Tuning an antibody against ribosomal protein L7ae

A glutamate at the start of a helix, with a lysine beside it, marks the site studied here on 50S ribosomal protein L7ae from Lachnospiraceae. The binder is an antibody Fv. All structures and outcomes below are model predictions, and none comes from an experiment.

Target sequence: MRIRKLKSMLGIAAKAGKVESGGFCSENCIKSGKAFLVICAENASDRTKKTFKDMCAFRNVTYREVFDKDTLGHVIGKEERTSVAVKDEKIAAVILSLIDVQ

Starting design: VH: QVQLLESGAVLARPGTSVKISCKASGFPLTSKGFHWVKQRPGQGLEWIGGNDPSDGDIMYDPKFQGRVTITADTSTSTVFMELSSLRSEDTAVYYCARRNLLSLRYWGQGTLVTVSS VL: DIQMTQSPSSLSASVGDRVTITCKASQDISNEVSWYQQKPEKAPKSLIYYGIVLRDGVPSRFSGSGSGTDYTLTISSLQPEDFATYYCLQFSKNTLTFGGGTKVEIK

Predicted structure:
Amino acid sequence: MRIRKLKSMLGIAAKAGKVESGGFCSENCIKSGKAFLVICAENASDRTKKTFKDMCAFRNVTYREVFDKDTLGHVIGKEERTSVAVKDEKIAAVILSLIDVQ
Amino acid sequence: QVQLLESGAVLARPGTSVKISCKASGFPLTSKGFHWVKQRPGQGLEWIGGNDPSDGDIMYDPKFQGRVTITADTSTSTVFMELSSLRSEDTAVYYCARRNLLSLRYWGQGTLVTVSS
Amino acid sequence: DIQMTQSPSSLSASVGDRVTITCKASQDISNEVSWYQQKPEKAPKSLIYYGIVLRDGVPSRFSGSGSGTDYTLTISSLQPEDFATYYCLQFSKNTLTFGGGTKVEIK
Repeated sequence: MRIRKLKSMLGIAAKAGKVESGGFCSENCIKSGKAFLVICAENASDRTKKTFKDMCAFRNVTYREVFDKDTLGHVIGKEERTSVAVKDEKIAAVILSLIDVQ
Repeated sequence: QVQLLESGAVLARPGTSVKISCKASGFPLTSKGFHWVKQRPGQGLEWIGGNDPSDGDIMYDPKFQGRVTITADTSTSTVFMELSSLRSEDTAVYYCARRNLLSLRYWGQGTLVTVSS
Repeated sequence: DIQMTQSPSSLSASVGDRVTITCKASQDISNEVSWYQQKPEKAPKSLIYYGIVLRDGVPSRFSGSGSGTDYTLTISSLQPEDFATYYCLQFSKNTLTFGGGTKVEIK
């Protein structure tokens, strides 16, 4: 995982208006069909992780767990965040290449 | 579980039209991110048309422009492709596919269309 | 309108061989390329997206590489189930283009 580039790319996505964050907004993004990738914080509760993972699987949205809540919020210019939904296909593919490769 | 189920094989005469269906199950259908692919016997894959999952605009390969129409019915979770003015070179297997992350992630089983005089 | 030139069109290989398949785009496609495996009488199977990212469940002997116009699919140690035809597909434009395909046959 290429952490510095990943943090930078998430910040760029947020500045471009291509993310939703927080449990309610992330859920709405998934249900409306706008989400291409959901990132849940590694230190979210097991119940929260299962909820997002199941919702993503049903909607064919890629799901990952990366960073703690503080880091996930900080990289998108926010306070603590449990989840982020990426709503741009190319940005999601770039982010996944930074998470899953190496 | 995502599945794409296509309609059955078609025998058609030259100059007529065919309409193929592709029913999605295991996920909510949107009208976006669906593509159709042609494969002649013993030959490679050829993109016919489809749309970007971010908007509803449908694009076609120029070779098919004017002869192909792609539509969707979200109430039945079904995507359609209609090909008109059929020729012998239209004999092929036709696949529907659903786009995910800049790839065709899910594929139907293929529909054989045979055009014979 | 982007052309995809895939080579070779066919190759013969033995189990355990390293196999390399290339696609060259007529212009920069910025990793917006995916790779597919197709066995006879079957729909294609998605292997790799965004030039380098393996789909879940795809064996790690498959890898993608490249940038700009030149992209490569590599099978590090060919297995019996890998004898198939492979295709690249570009997504850099809204009109998509397959490469011509590469048939991998048993030697």

Heavy-chain residues carry the prefix H:, light-chain residues carry L:, and target residues have no prefix. Numbering runs sequentially along each chain. Each mutant is built on, and compared with, the working design, meaning the best one so far.

Mutant 1. What do H:Leu102→Tyr and L:Tyr50→Phe do? In CDR-H3, the leucine lies against Glu89 and Lys90 and hydrogen-bonds to Glu89 through its backbone. In CDR-L2, the tyrosine rests on Ala93, Val94 and Ser97. Result: The mutant is predicted to bind far worse, with no reliable placement on the target. A ring may crowd position 102, or the lost hydroxyl may matter at position 50.

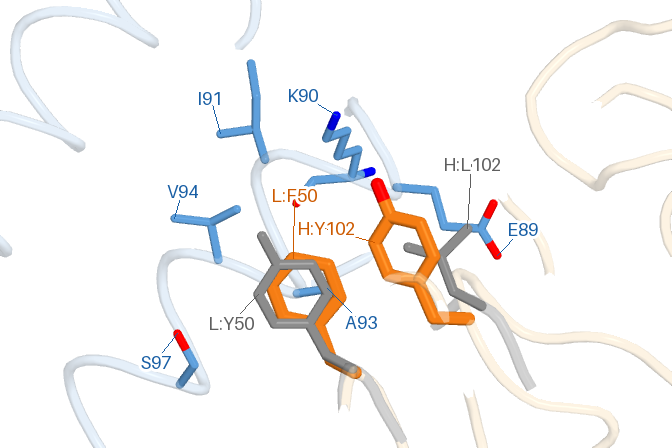
H:Leu102→Tyr and L:Tyr50→Phe are overlaid on the earlier pose near Glu89, Lys90 and Ala93, with old side chains gray, new ones orange and target residues blue. These views use one predicted model apiece and draw its polar contacts as dashes; the description keeps to bonds found in a majority of the models.

Mutant 2. How does the design respond to H:Asn100→Gly and H:Tyr106→His? The asparagine grazes Asn60 and Glu89, while the tyrosine presses on Asn60 and hydrogen-bonds to it. Result: The pair is expected to reduce affinity sharply. Histidine still meets Asn60 but without the hydrogen bond, glycine only brushes Glu89, and H:Leu102 leaves Lys90. The shorter ring may lack reach, and glycine may loosen the loop.

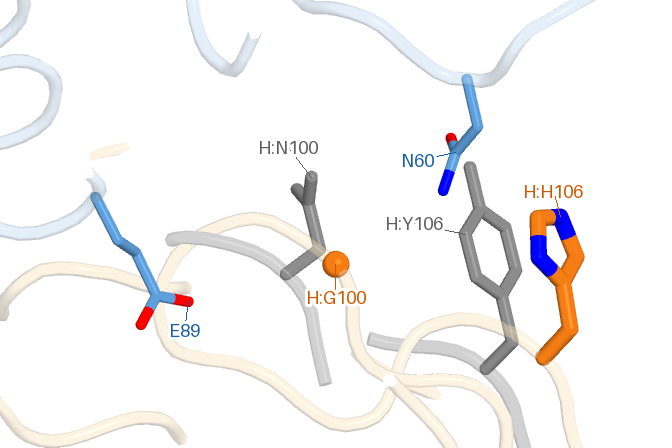
H:Tyr106→His and H:Asn100→Gly are shown with Asn60 and Glu89.

Mutant 3. What follows from H:Leu101→Val and L:Val53→Gly? The leucine covers Ala92 and Leu96, and its backbone hydrogen-bonds to Glu89. The light-chain valine touches Ser97. Result: A much weaker binder is expected, and its position is uncertain. Both replacements trim nonpolar side chains facing the same helix, which may together cost too much packing.

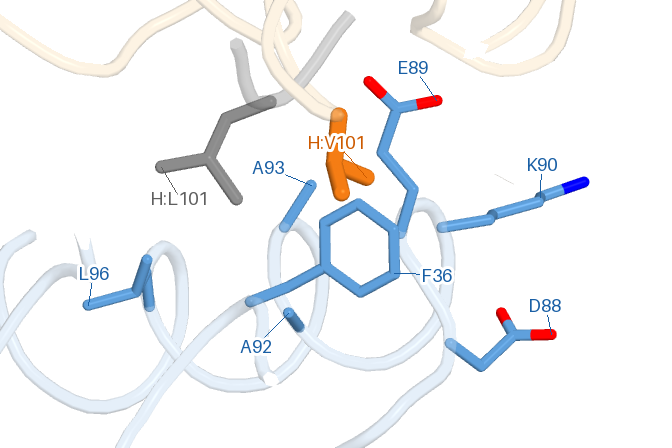
H:Leu101→Val is overlaid on the earlier pose near Glu89, Ala92 and Leu96.

Mutant 4. Do L:Tyr49→His and L:Ile52→Leu help or hurt? The tyrosine, a framework residue, skims Leu96 and Asp100, and the isoleucine sits on Ser97 and Val101. Result: They are expected to hurt a great deal. Histidine only skims Leu96, the new leucine has no lasting contact, and H:Leu101 loses Leu96. Leucine and isoleucine are equal in size but branch differently, so shape may matter here.

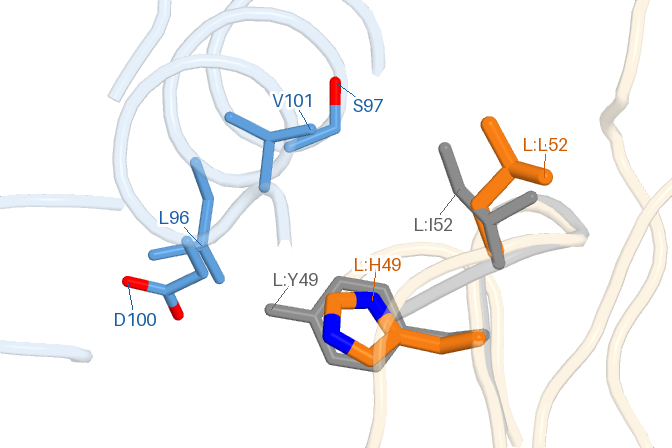
L:Ile52→Leu and L:Tyr49→His are shown with Leu96, Ser97, Asp100 and Val101.

Mutant 5. What about H:Leu102→Ile with H:Tyr106→Phe? The leucine contacts Glu89 and Lys90, and the tyrosine hydrogen-bonds to Asn60. Result: This mutant is predicted to bind much worse, and no dependable complex emerges. Phenylalanine has no hydroxyl to offer Asn60, and isoleucine's branch near the backbone may disturb the loop at Glu89.

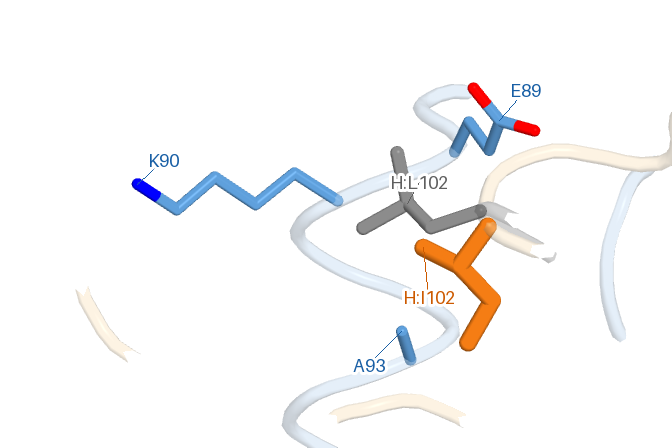
H:Leu102→Ile is overlaid on the earlier pose near Glu89, Lys90 and Ala93.

Mutant 6. How do H:Leu101→Phe and H:Leu102→Tyr fare? These neighboring leucines bond to Glu89 through their backbones and lie along the helix from Glu89 to Leu96. Result: The rings are expected to reduce affinity greatly, leaving the binding mode unresolved. Their bulk may keep the loop's backbone from approaching Glu89.

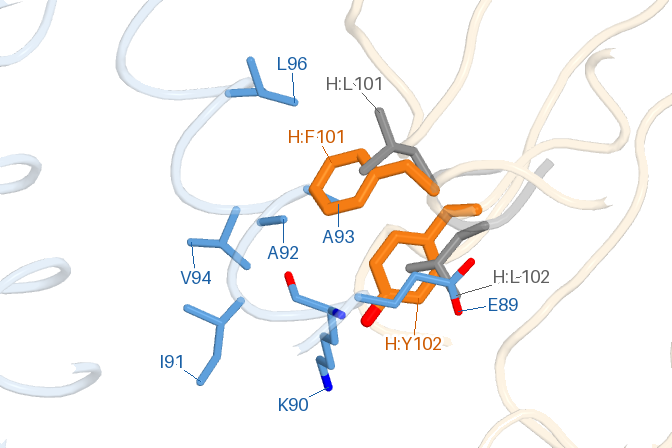
H:Leu101→Phe and H:Leu102→Tyr are overlaid on the earlier pose near Glu89, Lys90, Ala92 and Leu96.

Mutant 7. What happens with H:Pro53→Leu and L:Tyr49→His? The proline, in CDR-H2, leans on Phe36 in a target strand, and the tyrosine lightly meets Leu96 and Asp100. Result: The mutant is expected to be a weaker binder. The new leucine keeps Phe36, histidine brushes Leu96, and H:Leu102 gains Ala93. H:Leu101 loses Leu96, as in mutant 4, which suggests that the shared histidine unsettles this patch.

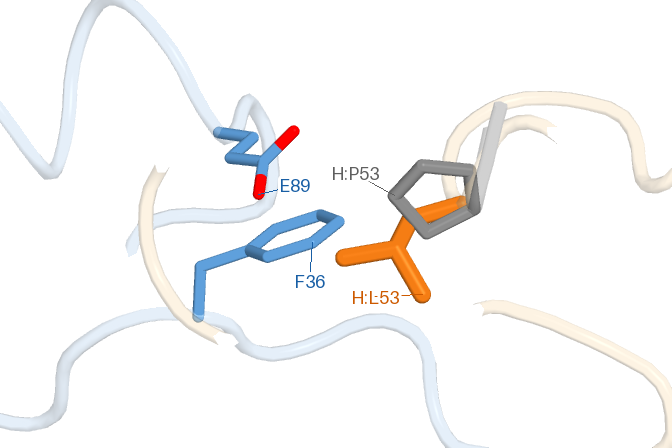
H:Pro53→Leu is shown with Phe36 and Glu89.

Mutant 8. What comes of H:Ser54→Gln and L:Ser30→Asp? Neither serine, in CDR-H2 and CDR-L1 respectively, has a consistent contact with the target. Result: The pair is expected to enhance affinity, and both replacements enter the working design. Glutamine lies against Phe36 and hydrogen-bonds to the backbone of Glu89, while aspartate forms a salt bridge with Lys90. Added reach and a complementary charge probably each contribute, without displacing existing contacts.

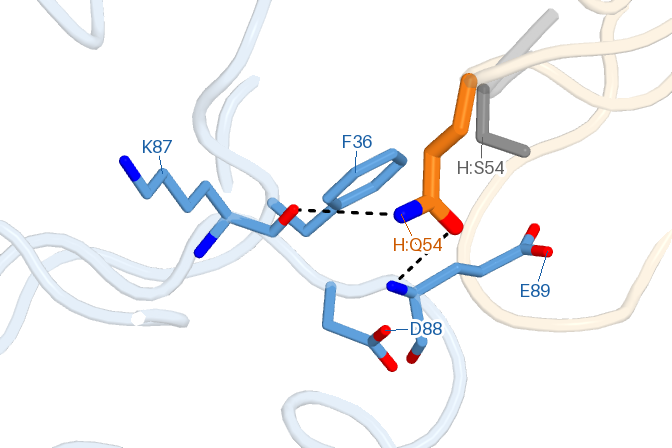
H:Ser54→Gln is shown with Phe36, Lys87, Asp88 and Glu89.

Mutant 9. What is the effect of L:Glu32→Phe and L:Asn94→Tyr? The glutamate lies along Lys90 and forms a salt bridge with it, whereas the CDR-L3 asparagine has no regular partner. Result: Far worse binding is predicted. Phenylalanine touches Lys90 but cannot pair with its charge, and the tyrosine finds no partner. L:Asp30 loses its salt bridge too, L:Ile52 leaves Ser97 and H:Val2 leaves Asn60, though H:Leu101 gains Thr62. Losing the charge pairing at Lys90 is the likeliest cause.

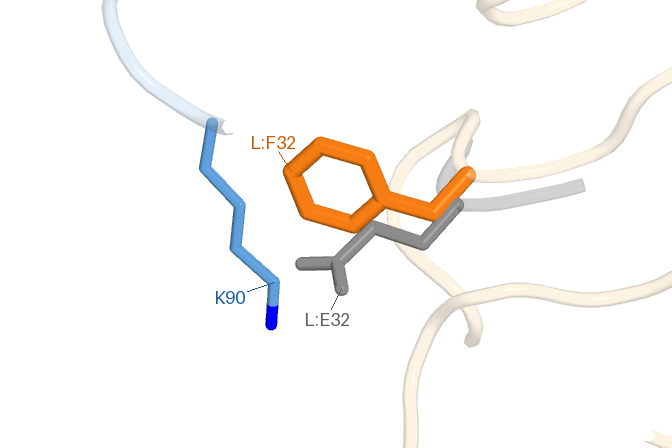
L:Glu32→Phe is shown with Lys90.

Mutant 10. What do H:Asp55→Ser and H:Ile58→Leu bring? Both positions are in CDR-H2, and neither residue steadily touches the target. Result: They are expected to help, and the working design takes on both. The new residues also stay clear of the target, but H:Arg98 gains a hydrogen bond to the backbone of Asn60. The effect is presumably indirect, and the contacts do not show how it arises.

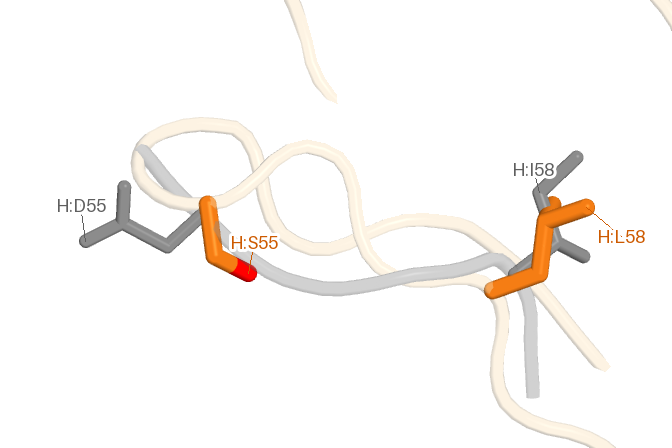
H:Asp55→Ser and H:Ile58→Leu are shown, with no target residue near enough to draw.

Mutant 11. How do H:Arg98→Pro and L:Tyr50→Gln affect the design? The arginine hydrogen-bonds to Asn60, including its backbone, and the tyrosine spans Ala93, Val94 and Ser97. Result: The mutant is expected to be a far weaker binder, with no trustworthy pose. Proline cannot donate those bonds and may bend CDR-H3, while glutamine lacks a broad ring to lay on the helix.

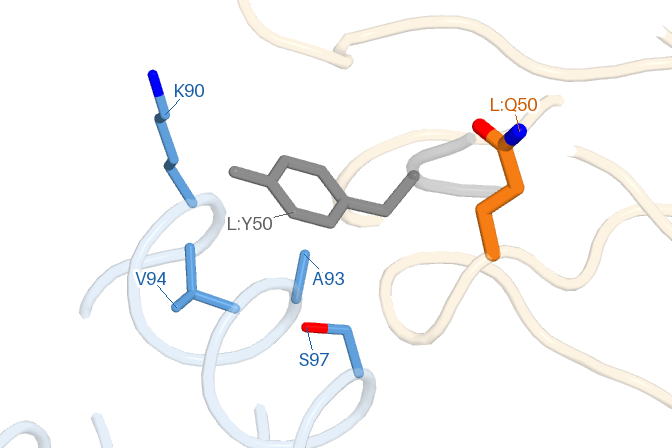
L:Tyr50→Gln is overlaid on the earlier pose near Ala93, Val94 and Ser97.

Mutant 12. Where do H:Pro28→Ala and H:Leu101→Val lead? The CDR-H1 proline nestles against Phe58 and Arg59, and the leucine contacts Glu89, Ala92 and Leu96. Result: They are expected to hurt badly, and the antibody cannot be placed with confidence. Shrinking side chains on separate target helices may weaken both footholds at once.

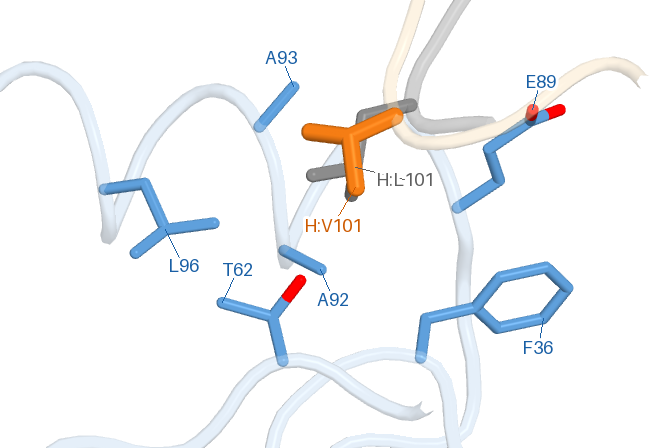
H:Leu101→Val is overlaid on the earlier pose near Glu89, Ala92 and Leu96.

Mutant 13. What if H:Leu101→Val comes with H:Asn100→Ile? The asparagine now grazes Thr62 and Glu89, and the leucine's contacts are as before. Result: The mutant is predicted to bind about equally well, so the working design stays. Valine covers Ala92 and Ala93 but loses Leu96 and the Glu89 hydrogen bond, while isoleucine brushes Asn60, Thr62 and Glu89. H:Leu102 gains Ala93 and L:Tyr49 settles on Leu96, offset by lost contacts of H:Ser31, H:Lys32 and H:Gln54. Valine can thus be accommodated, perhaps because its neighbors repack.

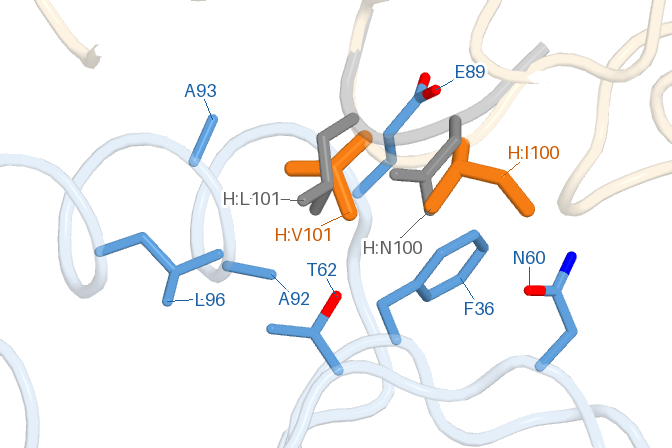
H:Leu101→Val and H:Asn100→Ile are shown with Asn60, Thr62, Glu89, Ala92 and Ala93.

Mutant 14. What do H:Gln54→Tyr and H:Leu101→Asn change? The glutamine now lies against Phe36 and Asp88, hydrogen-bonding to Asp88 and the backbone of Glu89. The leucine covers Ala92 and Leu96. Result: The pair is expected to reduce affinity severely, and no clear pose is found. Tyrosine probably cannot reproduce the amide's bonds, and polar asparagine seems ill suited to a nonpolar patch.

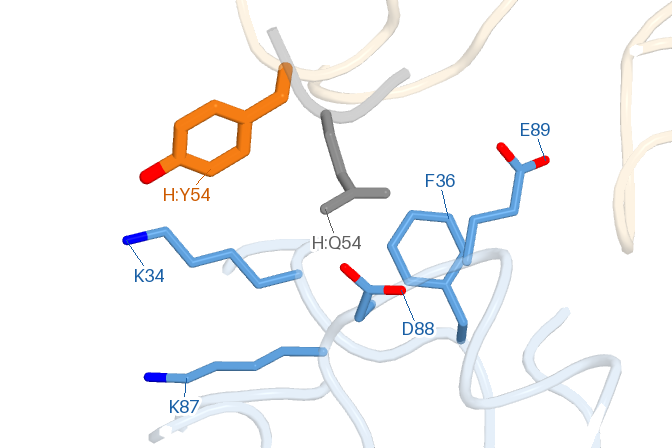
H:Gln54→Tyr is overlaid on the earlier pose near Phe36, Asp88 and Glu89.

Mutant 15. How does H:Pro53→Ala combine with H:Leu101→Val? The proline touches Phe36, and the leucine touches Ala92 and Leu96. Result: A much weaker binder is expected, its placement in doubt. Alanine offers Phe36 less surface and stiffens the loop less, and valine may need the compensation it appears to receive in mutant 13.

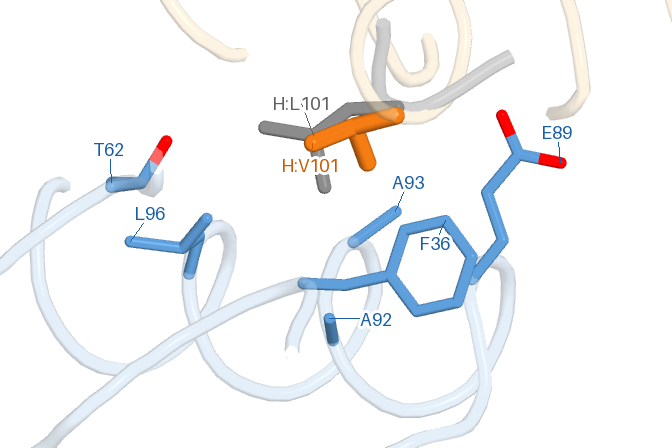
H:Leu101→Val is overlaid on the earlier pose near Phe36, Ala92 and Leu96.

Mutant 16. What do H:Ser31→Gly and H:Pro53→Leu do together? The CDR-H1 serine sits against Gly33 in a target loop, and the proline against Phe36. Result: This mutant is predicted to bind far worse, without a convincing pose. Leucine can reach Phe36, as mutant 7 shows, so the trouble may be added flexibility in two adjacent loops.

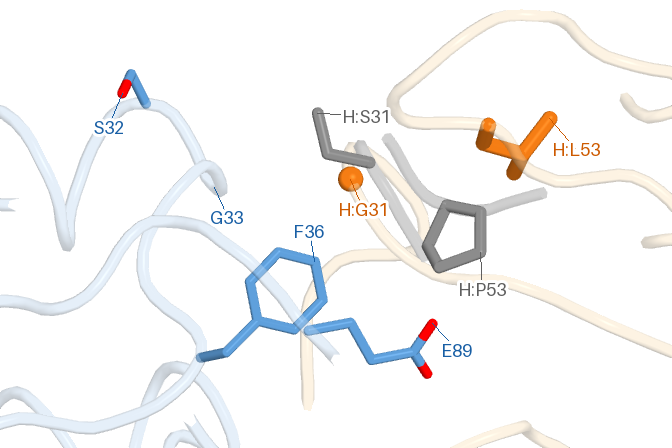
H:Ser31→Gly and H:Pro53→Leu are overlaid on the earlier pose near Ser32, Gly33 and Phe36.

Mutant 17. How do H:Ser31→Ile and L:Tyr49→Lys turn out? The serine meets Gly33, and the tyrosine skims Leu96 and Asp100. Result: They are expected to hurt considerably. Neither new residue holds a contact. H:Phe27 leaves Asn60, H:Lys32 loses its hydrogen bond to the backbone of Arg59, and H:Gln54 loses its bond to Asp88, while H:Leu101 picks up Phe36. The antibody seems to shift, perhaps because isoleucine is too bulky beside Gly33.

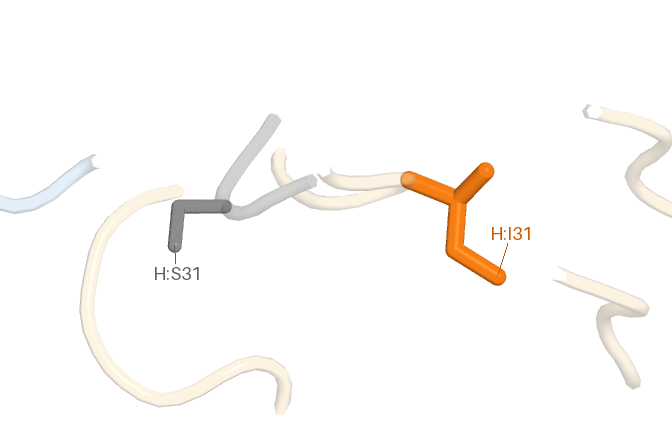
H:Ser31→Ile is shown with the old binder overlaid on the new pose and no target residue near enough to draw.

The best design overall is mutant 10, which carries H:Ser54→Gln, H:Asp55→Ser, H:Ile58→Leu and L:Ser30→Asp. It is predicted to bind far better than the starting design, with a confidently modelled interface.

Final design: VH: QVQLLESGAVLARPGTSVKISCKASGFPLTSKGFHWVKQRPGQGLEWIGGNDPQSGDLMYDPKFQGRVTITADTSTSTVFMELSSLRSEDTAVYYCARRNLLSLRYWGQGTLVTVSS VL: DIQMTQSPSSLSASVGDRVTITCKASQDIDNEVSWYQQKPEKAPKSLIYYGIVLRDGVPSRFSGSGSGTDYTLTISSLQPEDFATYYCLQFSKNTLTFGGGTKVEIK

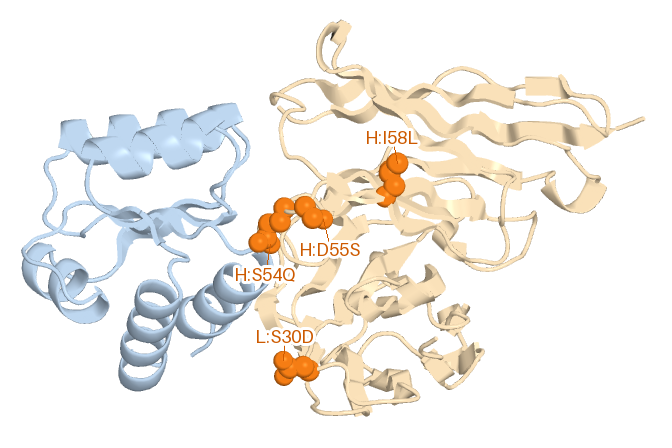
The whole final complex shows the target in pale blue, the binder in pale orange and the side chains that differ from the start as orange spheres.

What does this target want from a binder? Since the replacements come in pairs, lessons about single positions are inferences. At Glu89, the predictions favor a salt bridge from H:Arg99, backbone hydrogen bonds from H:Leu101 and H:Leu102, and a long amide at H:Gln54 that also reaches Phe36 and Asp88. At Lys90 they favor acidic partners, L:Asp30 and L:Glu32. Along the rest of that helix they favor close packing by H:Leu101, L:Tyr50, L:Ile52 and L:Val53, with L:Tyr49 alongside. Asn60 is best served by hydrogen bonds from H:Arg98 and H:Tyr106, while Phe58 and Phe36 suit the compact rings of H:Pro28 and H:Pro53, and Gly33 suits the small H:Ser31.

The predictions argue against aromatic rings at H:101 and H:102, removing the charge at L:32 or the hydroxyl at H:106, putting glycine in the contact loops, and shrinking several packing residues at once. Valine at H:101 breaks even only alongside H:Ile100. The predicted gains all come from positions that begin without a steady target contact, so the favored approach is to keep the central contacts and build around them.